Scientist: A histidine sits on one of the target's helices, among alanines and leucines, with glutamates nearby. This is a guanylate cyclase domain-containing protein from Actinophytocola, possibly just one domain of it, and the binder is a nanobody.

Target: MLVLDIANSTARANPAKGRFRRVMYDLLDEAMRASGIADQHHDPPIDRGDGALVLFHPADQVPKTLLLSRLLPALEHLLTEHNEHHPEQAFQLRAAAHAGEVHYDRWGPYGDDLDLVCRLLDAPALKRVLASAAEPMALVVSDHLYRSIVRHGYADIDGGRFTPLVNVDVAGTAHTGWVPATRAAPRPLSVAGGTQTAGDRPS

Starting nanobody: EVQLQASGGGLVQAGGSLRLSCAASRSLFEFFKMGWYRQAPGKQRELVASIRITDRTYYPDSVKGRFAISRDNAENTVYLQMNSLKPEDTAVYYCNTLSFYGRNFWGQGTQVTVSS

Folding the sequences together gives this model.
Amino acid sequence: MLVLDIANSTARANPAKGRFRRVMYDLLDEAMRASGIADQHHDPPIDRGDGALVLFHPADQVPKTLLLSRLLPALEHLLTEHNEHHPEQAFQLRAAAHAGEVHYDRWGPYGDDLDLVCRLLDAPALKRVLASAAEPMALVVSDHLYRSIVRHGYADIDGGRFTPLVNVDVAGTAHTGWVPATRAAPRPLSVAGGTQTAGDRPS
Amino acid sequence: EVQLQASGGGLVQAGGSLRLSCAASRSLFEFFKMGWYRQAPGKQRELVASIRITDRTYYPDSVKGRFAISRDNAENTVYLQMNSLKPEDTAVYYCNTLSFYGRNFWGQGTQVTVSS
Repeated sequence: MLVLDIANSTARANPAKGRFRRVMYDLLDEAMRASGIADQHHDPPIDRGDGALVLFHPADQVPKTLLLSRLLPALEHLLTEHNEHHPEQAFQLRAAAHAGEVHYDRWGPYGDDLDLVCRLLDAPALKRVLASAAEPMALVVSDHLYRSIVRHGYADIDGGRFTPLVNVDVAGTAHTGWVPATRAAPRPLSVAGGTQTAGDRPS
Repeated sequence: EVQLQASGGGLVQAGGSLRLSCAASRSLFEFFKMGWYRQAPGKQRELVASIRITDRTYYPDSVKGRFAISRDNAENTVYLQMNSLKPEDTAVYYCNTLSFYGRNFWGQGTQVTVSS
């Protein structure tokens, strides 16, 4: 399962919120096509107002790997490009991914695994990652997905870039969430003596 | 590791056409996006065409309608067809691919020179 939220865009009016939702769904649809995830692999997205929930069918062995290796990276690239081309309409996403059981009634999906993915999405640690990241999307994966897919490096996923930054409690049980590195080249820490020569004009 | 071999640059008169090629050492299905950039002397490198794995294309206004990007998945090759060339199109042209994991791979530049 994948859950998305549009991060707090600064106090936007309702027409702006409507535009962000439309763009999010357009980017999600293209990310699905880019990843090779077809309509048969998931239920139609469930709208959450300022976000979406996507439930993948458990019978298909491919969607978990494609979710992590293609869909989520594609969505991040598409959002990056959108924000570059439309800076007045820029926004950010938080994303959480988990594999678990989903229960249904006449009002929709429910259960502990859904609660877990929503708690991972709303974790303060994930919100802090997004606030300090250059990238417009912050991702957390459940410990289950980390151990089953990411740790093993399936589909060239670099598991070494994930850190266990998120901790949440669901039904009295602690759960770890794993977050990929957000910047490829962190700024080197310079000692004071690492500055350029003062008073000379290099050229 | 990914290697990109760009070719097809050269000297052409204004109003002429040129086709650039970029052969990849990997399947094009490994990349989210492929593109062509150019850099003229004293200027910043700029995107001139891109194509996503979904075949969706993008062109800046400066080349829209004159340049066309395409790909051949069987040959792992990306093309840039440049028509109605102008002296201001003179630059070093670079091919680029973006992996799903956010890695950029760059080809060596090929010089395009458009004479008046």

How do they meet?

Colleague: That histidine, H77, contacts the binder's CDR1 and CDR3 loops, while CDR2 reaches the target's E30 and E81. Numbering is sequential along each chain, with no antibody scheme. All structures and outcomes here are model predictions, untested by experiment.

Scientist: What happens with E30->Y/S99->Y/F100->E in the binder?

Colleague: The binder's own E30, in CDR1, only grazes the target's R70. In CDR3, S99 and F100 make backbone hydrogen bonds to H77, and F100 rests against A34, R70 and A74. The variant gives a large predicted loss, with no reliable pose. Putting a carboxylate against those alanines may be costly, though the mutations can't be separated.

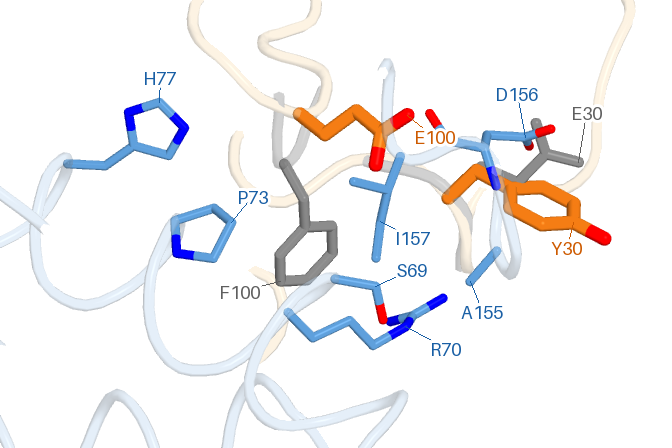
F100->E and E30->Y overlaid on the earlier pose near the target's R70, P73 and H77, with old side chains gray, new ones orange and target residues blue. The close-ups each come from a single predicted structure, whose polar contacts are dashed; some don't hold up in repeat predictions, and the text doesn't count them.

Scientist: And F32->G/Y58->H?

Colleague: F32, in CDR1, nestles among the target's A34, A74, H77 and L78, and CDR2's Y58 leans on H85. Computed binding goes down sharply, and the nanobody has no dependable placement. Glycine has no side chain, so it probably leaves that hydrophobic patch unfilled.

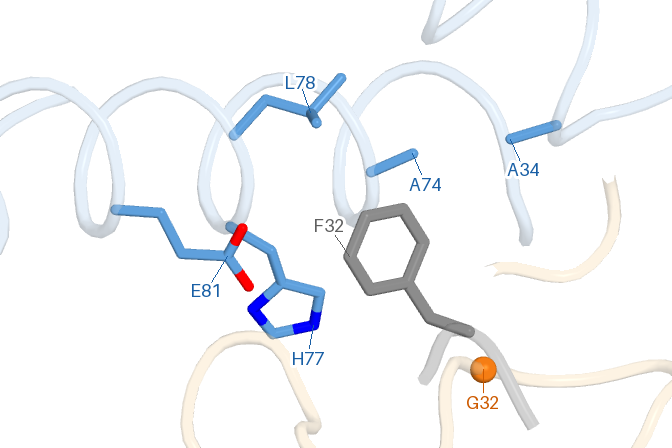
F32->G overlaid on the earlier pose, with the target's A34, A74, H77 and L78.

Scientist: What about K33->N/G102->S?

Colleague: The binder's K33, in CDR1, forms a salt bridge with the target's E81, while CDR3's G102 just brushes H77. The pair is predicted to impair binding severely, leaving the pose uncertain. Asparagine is short and neutral, so a lost salt bridge is a plausible cause.

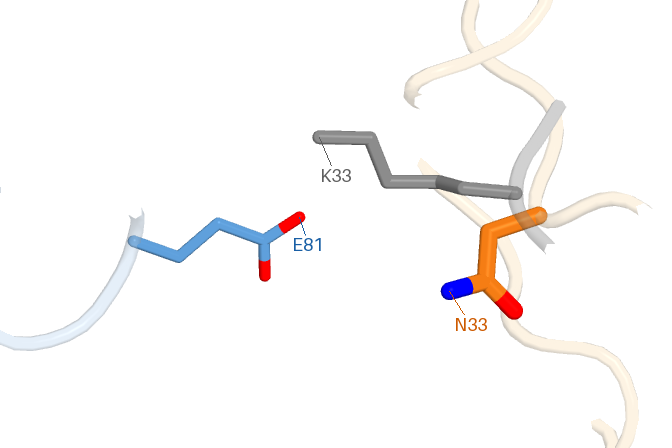
K33->N overlaid on the earlier pose beside the target's E81.

Scientist: Suppose both rings stay aromatic, with F32->Y/Y58->H?

Colleague: Again, F32 covers the patch around A34 and L78, and Y58 meets H85. This is computed to be strongly unfavorable. Y32 keeps the same neighbors, but H58 has no stable contact. The pose moves, and the binder's R52 and L98 lose their packing on the target's E30 and H77. Either a hydroxyl in a greasy spot or the weakened H85 contact could be responsible.

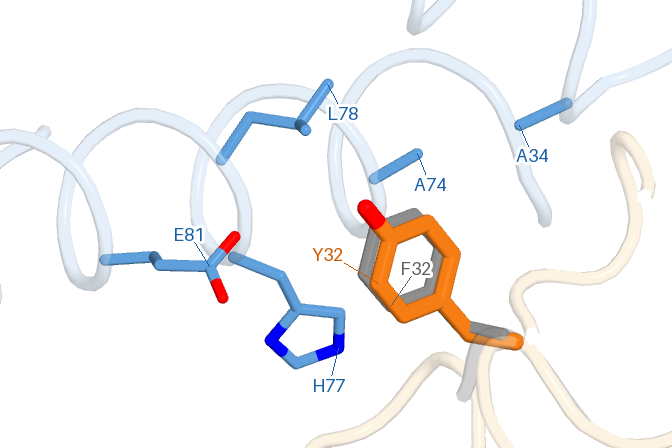
F32->Y among the target's A34, A74, H77 and L78.

Scientist: How does K33->R/Y101->W fare?

Colleague: K33 pairs with E81, and CDR3's Y101 lies against the target's S69, D156 and I157. It is a predicted gain, so this variant replaces the starting design as the baseline. In a shifted pose, the binder's R33 keeps the salt bridge and also packs against E81. W101 hydrogen bonds to the L68 backbone and touches S69, P73, I157 and F162. Both larger side chains may help by covering more surface.

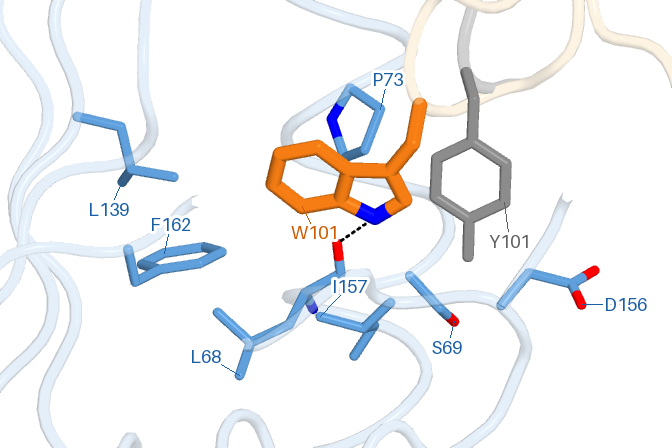
Y101->W with the target's L68, S69, P73, I157 and F162.

Scientist: From there, what does R52->K/F100->T/W101->I do?

Colleague: R52, in CDR2, forms salt bridges with the target's E30 and E81 and lies against L78. F100 contacts R70, A74 and H77, and W101 has the neighbors just described. The predicted loss is large, and no convincing pose emerges. Lysine may span two glutamates less well than arginine's broad guanidinium, and CDR3 also gives up its large rings at 100 and 101.

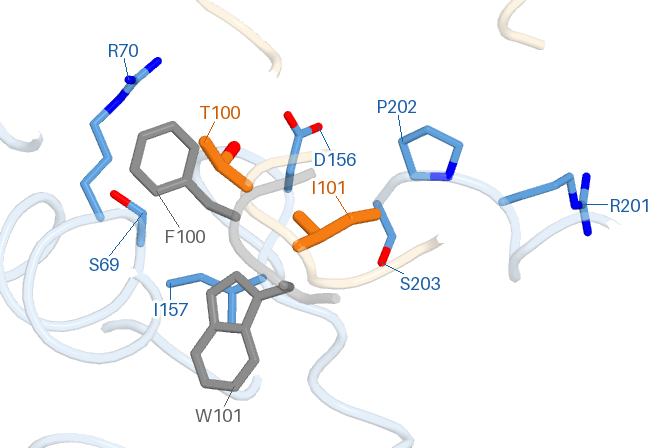
W101->I and F100->T overlaid on the earlier pose near the target's S69, R70, D156 and I157.

Scientist: And F32->L/R52->S/N104->Y?

Colleague: F32 fills the hydrophobic patch, R52 links the glutamates, and CDR3's N104 skims the target's T197, A198 and G199. Computed binding drops steeply, without a trustworthy pose. Serine cannot replace those salt bridges, and leucine may fill the patch less fully.

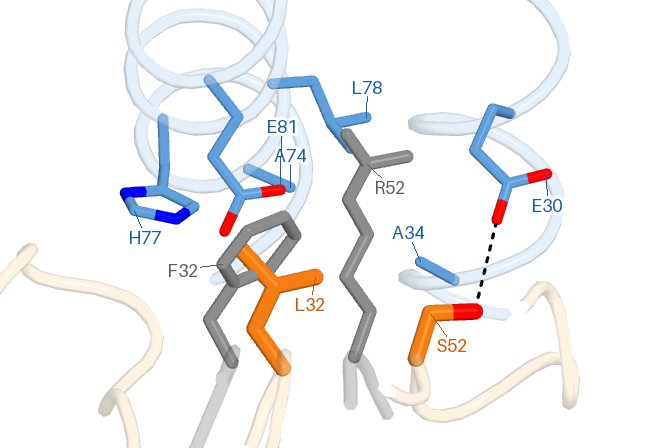
F32->L and R52->S with the target's E30, A34, L78 and E81.

Scientist: What about F32->V/R56->H/F100->L?

Colleague: Both phenylalanines touch the target's A74 and H77. CDR2's R56 sits near the target's R33, a like charge. The variant is predicted to impair binding heavily, and its placement is unresolved. The replacements at 32 and 100 are still hydrophobic, so size or ring shape may matter, though H56 could contribute.

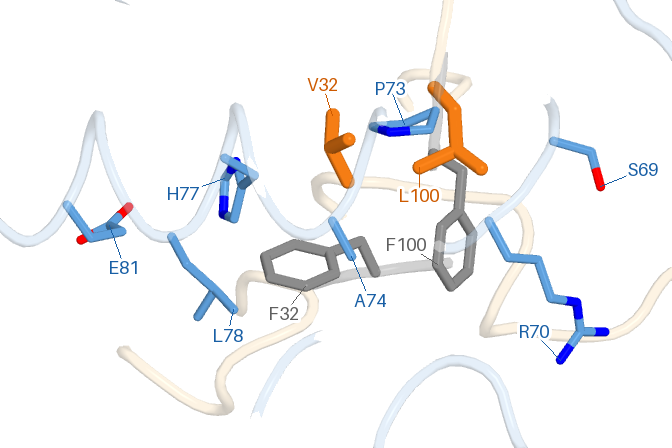
F100->L and F32->V near the target's R70, A74, H77 and L78.

Scientist: And R56->K/S99->E?

Colleague: In this baseline R56 has only that like-charged neighbor, having lost its original salt bridge to the target's E30. S99 bonds to H77 through its backbone. Computed binding goes up, and both mutations join the baseline. The pose adjusts, and K56 packs against and pairs with the target's E30, though still near the target's R33. E99 keeps the backbone bond, and F100 picks up P73. The restored charge pair is a likely contributor.

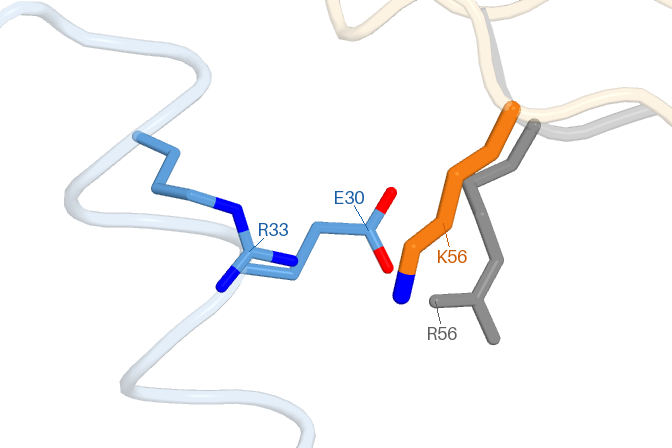
R56->K beside the target's E30 and R33.

Scientist: What comes of E99->H/G102->S?

Colleague: E99 has its backbone bond to H77, which G102 scarcely touches. The combination is computed to be unfavorable. H99 retains the bond and adds packing on D156, while S102 grazes R183. The pose shifts, and W101 loses packing it had on the target's R161. Replacing glycine might restrict the loop, but the contacts give no clear explanation.

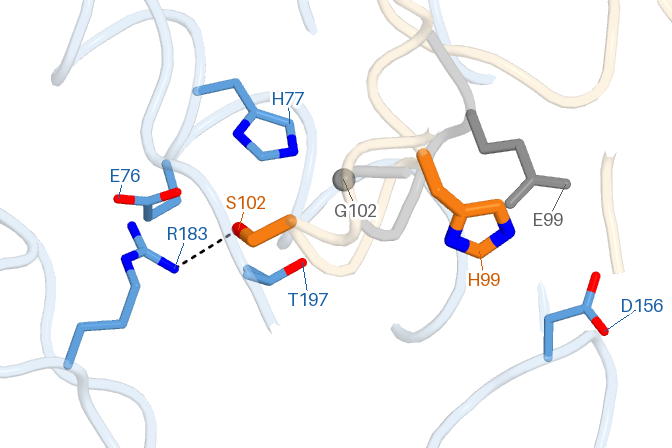
E99->H and G102->S near the target's H77, D156 and R183.

Scientist: And Y58->F/G102->F?

Colleague: Y58 rests on H85, and G102 lies at the edge of H77. Here the predicted loss is large, with no reliable pose. Position 58 loses only a hydroxyl, so I suspect the bulky ring at 102, where the loop may need glycine's flexibility or small size.

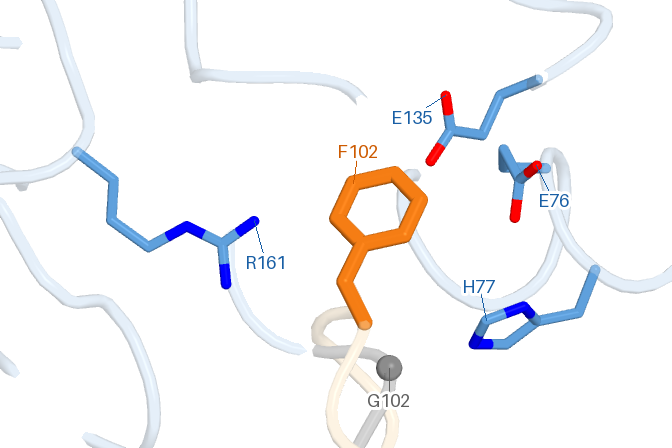
G102->F near the target's E76, H77 and R161.

Scientist: What about F29->S/Y58->F/W101->L?

Colleague: CDR1's F29 makes a backbone hydrogen bond to the target's R70, and Y58 meets H85. W101 now packs against L68, P73, R161, F162 and P180, with hydrogen bonds to L68 and R161. The variant is predicted to improve binding and becomes the baseline. S29 keeps the backbone bond, F58 stays on H85, and L101 settles against S69, D156 and I157. E99 loses its H77 bond and F100 its P73 contact, so the contacts don't explain the gain. Still, F58 is tolerated here, which supports suspecting F102 in the previous variant.

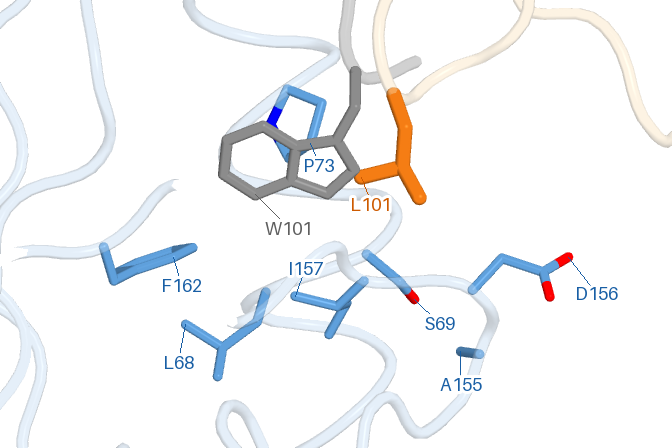
W101->L with the target's S69, D156, I157 and F162.

Scientist: How about F32->H/F58->L?

Colleague: F32 spans A34, A74, H77 and L78, and F58 lies on H85. Computed binding goes down. H32 no longer reaches A34, L58 still touches H85, and L101 slips off I157. A smaller, more polar ring probably suits the hydrophobic patch less well.

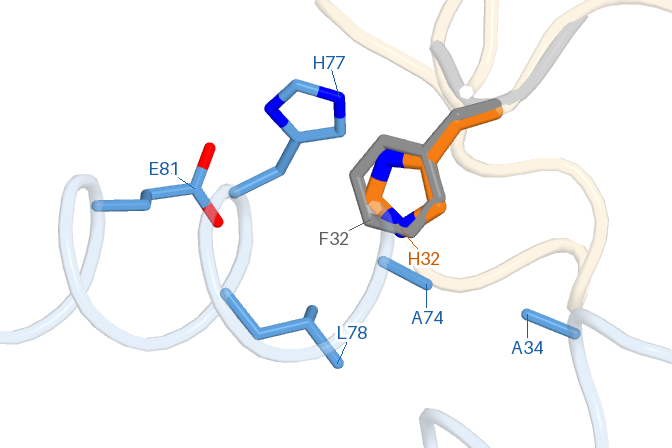
F32->H among the target's A34, A74, H77 and L78.

Scientist: And R33->Q/F58->A in the binder?

Colleague: Its R33 packs against and pairs with E81, while F58 covers H85. This gives a predicted loss. Q33 hardly reaches E81, and A58 has no lasting contact. The binder's T54 also loses its hydrogen bond to the target's E30, and both T54 and K56 stop packing there. Giving up the charge and the ring together seems to loosen CDR2.

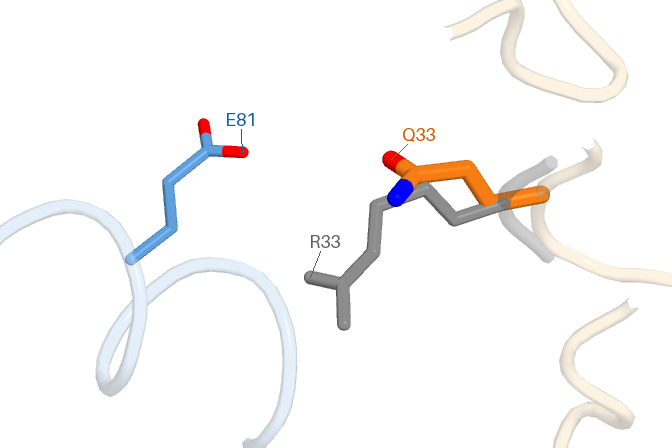
The binder's R33->Q beside the target's E81.

Scientist: What does the binder's R33->T/R52->L do?

Colleague: Both arginines pair with the target's E81, and R52 also engages its E30 and L78. Replacing them is computed to be unfavorable. T33 makes no steady contact, and L52 only packs on the target's E30. The pose moves, and K56 loses its salt bridge too. Neutral side chains presumably leave these glutamates without suitable partners.

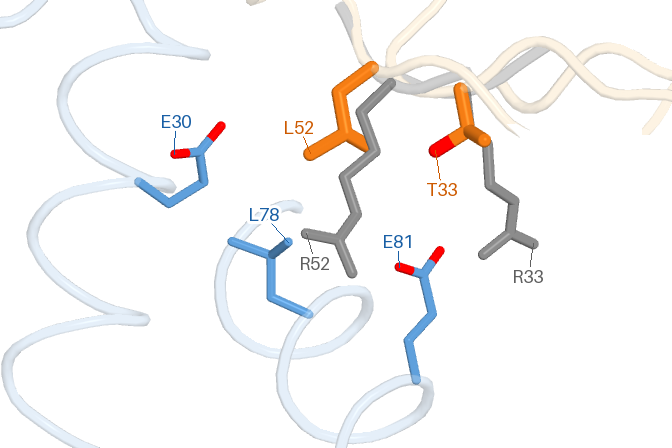
The binder's R52->L and R33->T near the target's E30, L78 and E81.

Scientist: And F100->M/L101->R?

Colleague: F100 lies on A34, R70 and A74 and bonds to H77, while L101 touches S69, D156 and I157. The pair is predicted to impair binding. M100 keeps R70 and the backbone bond but leaves the alanines, and F32 loses A34. R101 trades its packing for a salt bridge with D158, and E99 regains its H77 bond. Those polar additions apparently don't repay the lost hydrophobic contact.

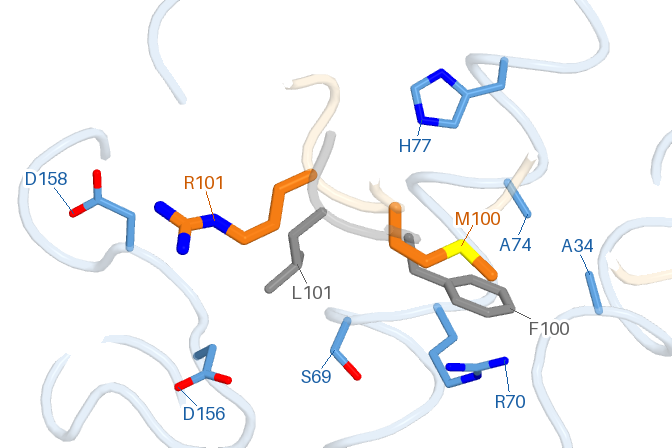
F100->M and L101->R near the target's A34, R70, A74 and D158.

Scientist: What about F32->L/F100->Y/L101->V?

Colleague: The phenylalanines share A34, A74 and H77, and L101 reaches S69, D156 and I157. Computed binding falls sharply. Y100 keeps its contacts and adds a hydrogen bond to the A34 backbone, but L32 loses A34 and L78, and V101 merely brushes H77. The smaller side chains at 32 and 101 are the likelier cause.

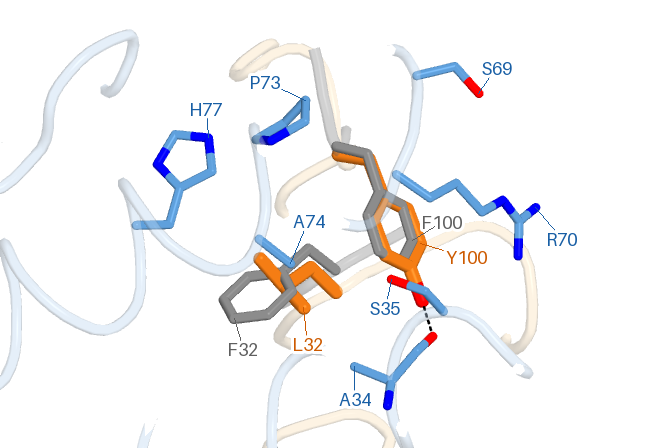
F100->Y and F32->L near the target's A34, R70, A74 and H77.

Scientist: Which design comes out best overall?

Colleague: The baseline carrying F29->S/K33->R/R56->K/Y58->F/S99->E/Y101->L relative to the start. It shows a large predicted gain over that design, with a confidently modelled interface.

Final nanobody: EVQLQASGGGLVQAGGSLRLSCAASRSLSEFFRMGWYRQAPGKQRELVASIRITDKTFYPDSVKGRFAISRDNAENTVYLQMNSLKPEDTAVYYCNTLEFLGRNFWGQGTQVTVSS

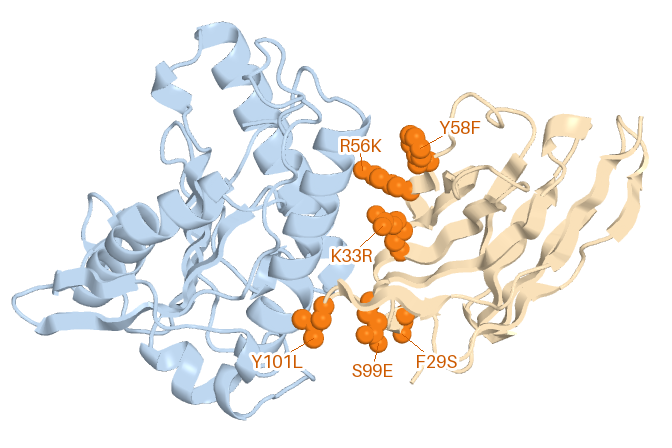
The whole final complex, with the target pale blue, the binder pale orange and side chains that differ from the start as orange spheres.

Scientist: So what does this target want from a binder?

Colleague: Every variant changes several residues, so individual roles are inferred. The predictions favor phenylalanines at binder positions 32 and 100, covering the surface around the target's A34, A74 and H77. They also favor positive charges beside that patch: arginine at 33 for E81, arginine at 52 for both of the target's glutamates, E30 and E81, and lysine at 56 for its E30. Phenylalanine suits 58, against H85, and leucine suits 101, against S69 and I157. Positions 29 and 99, whose hydrogen bonds come from the backbone, appear more tolerant.

The predictions argue against shrinking the central rings or making them polar, neutralizing 33 or 52, and replacing G102. An extra hydrogen bond or salt bridge does not appear to make up for losing the central packing.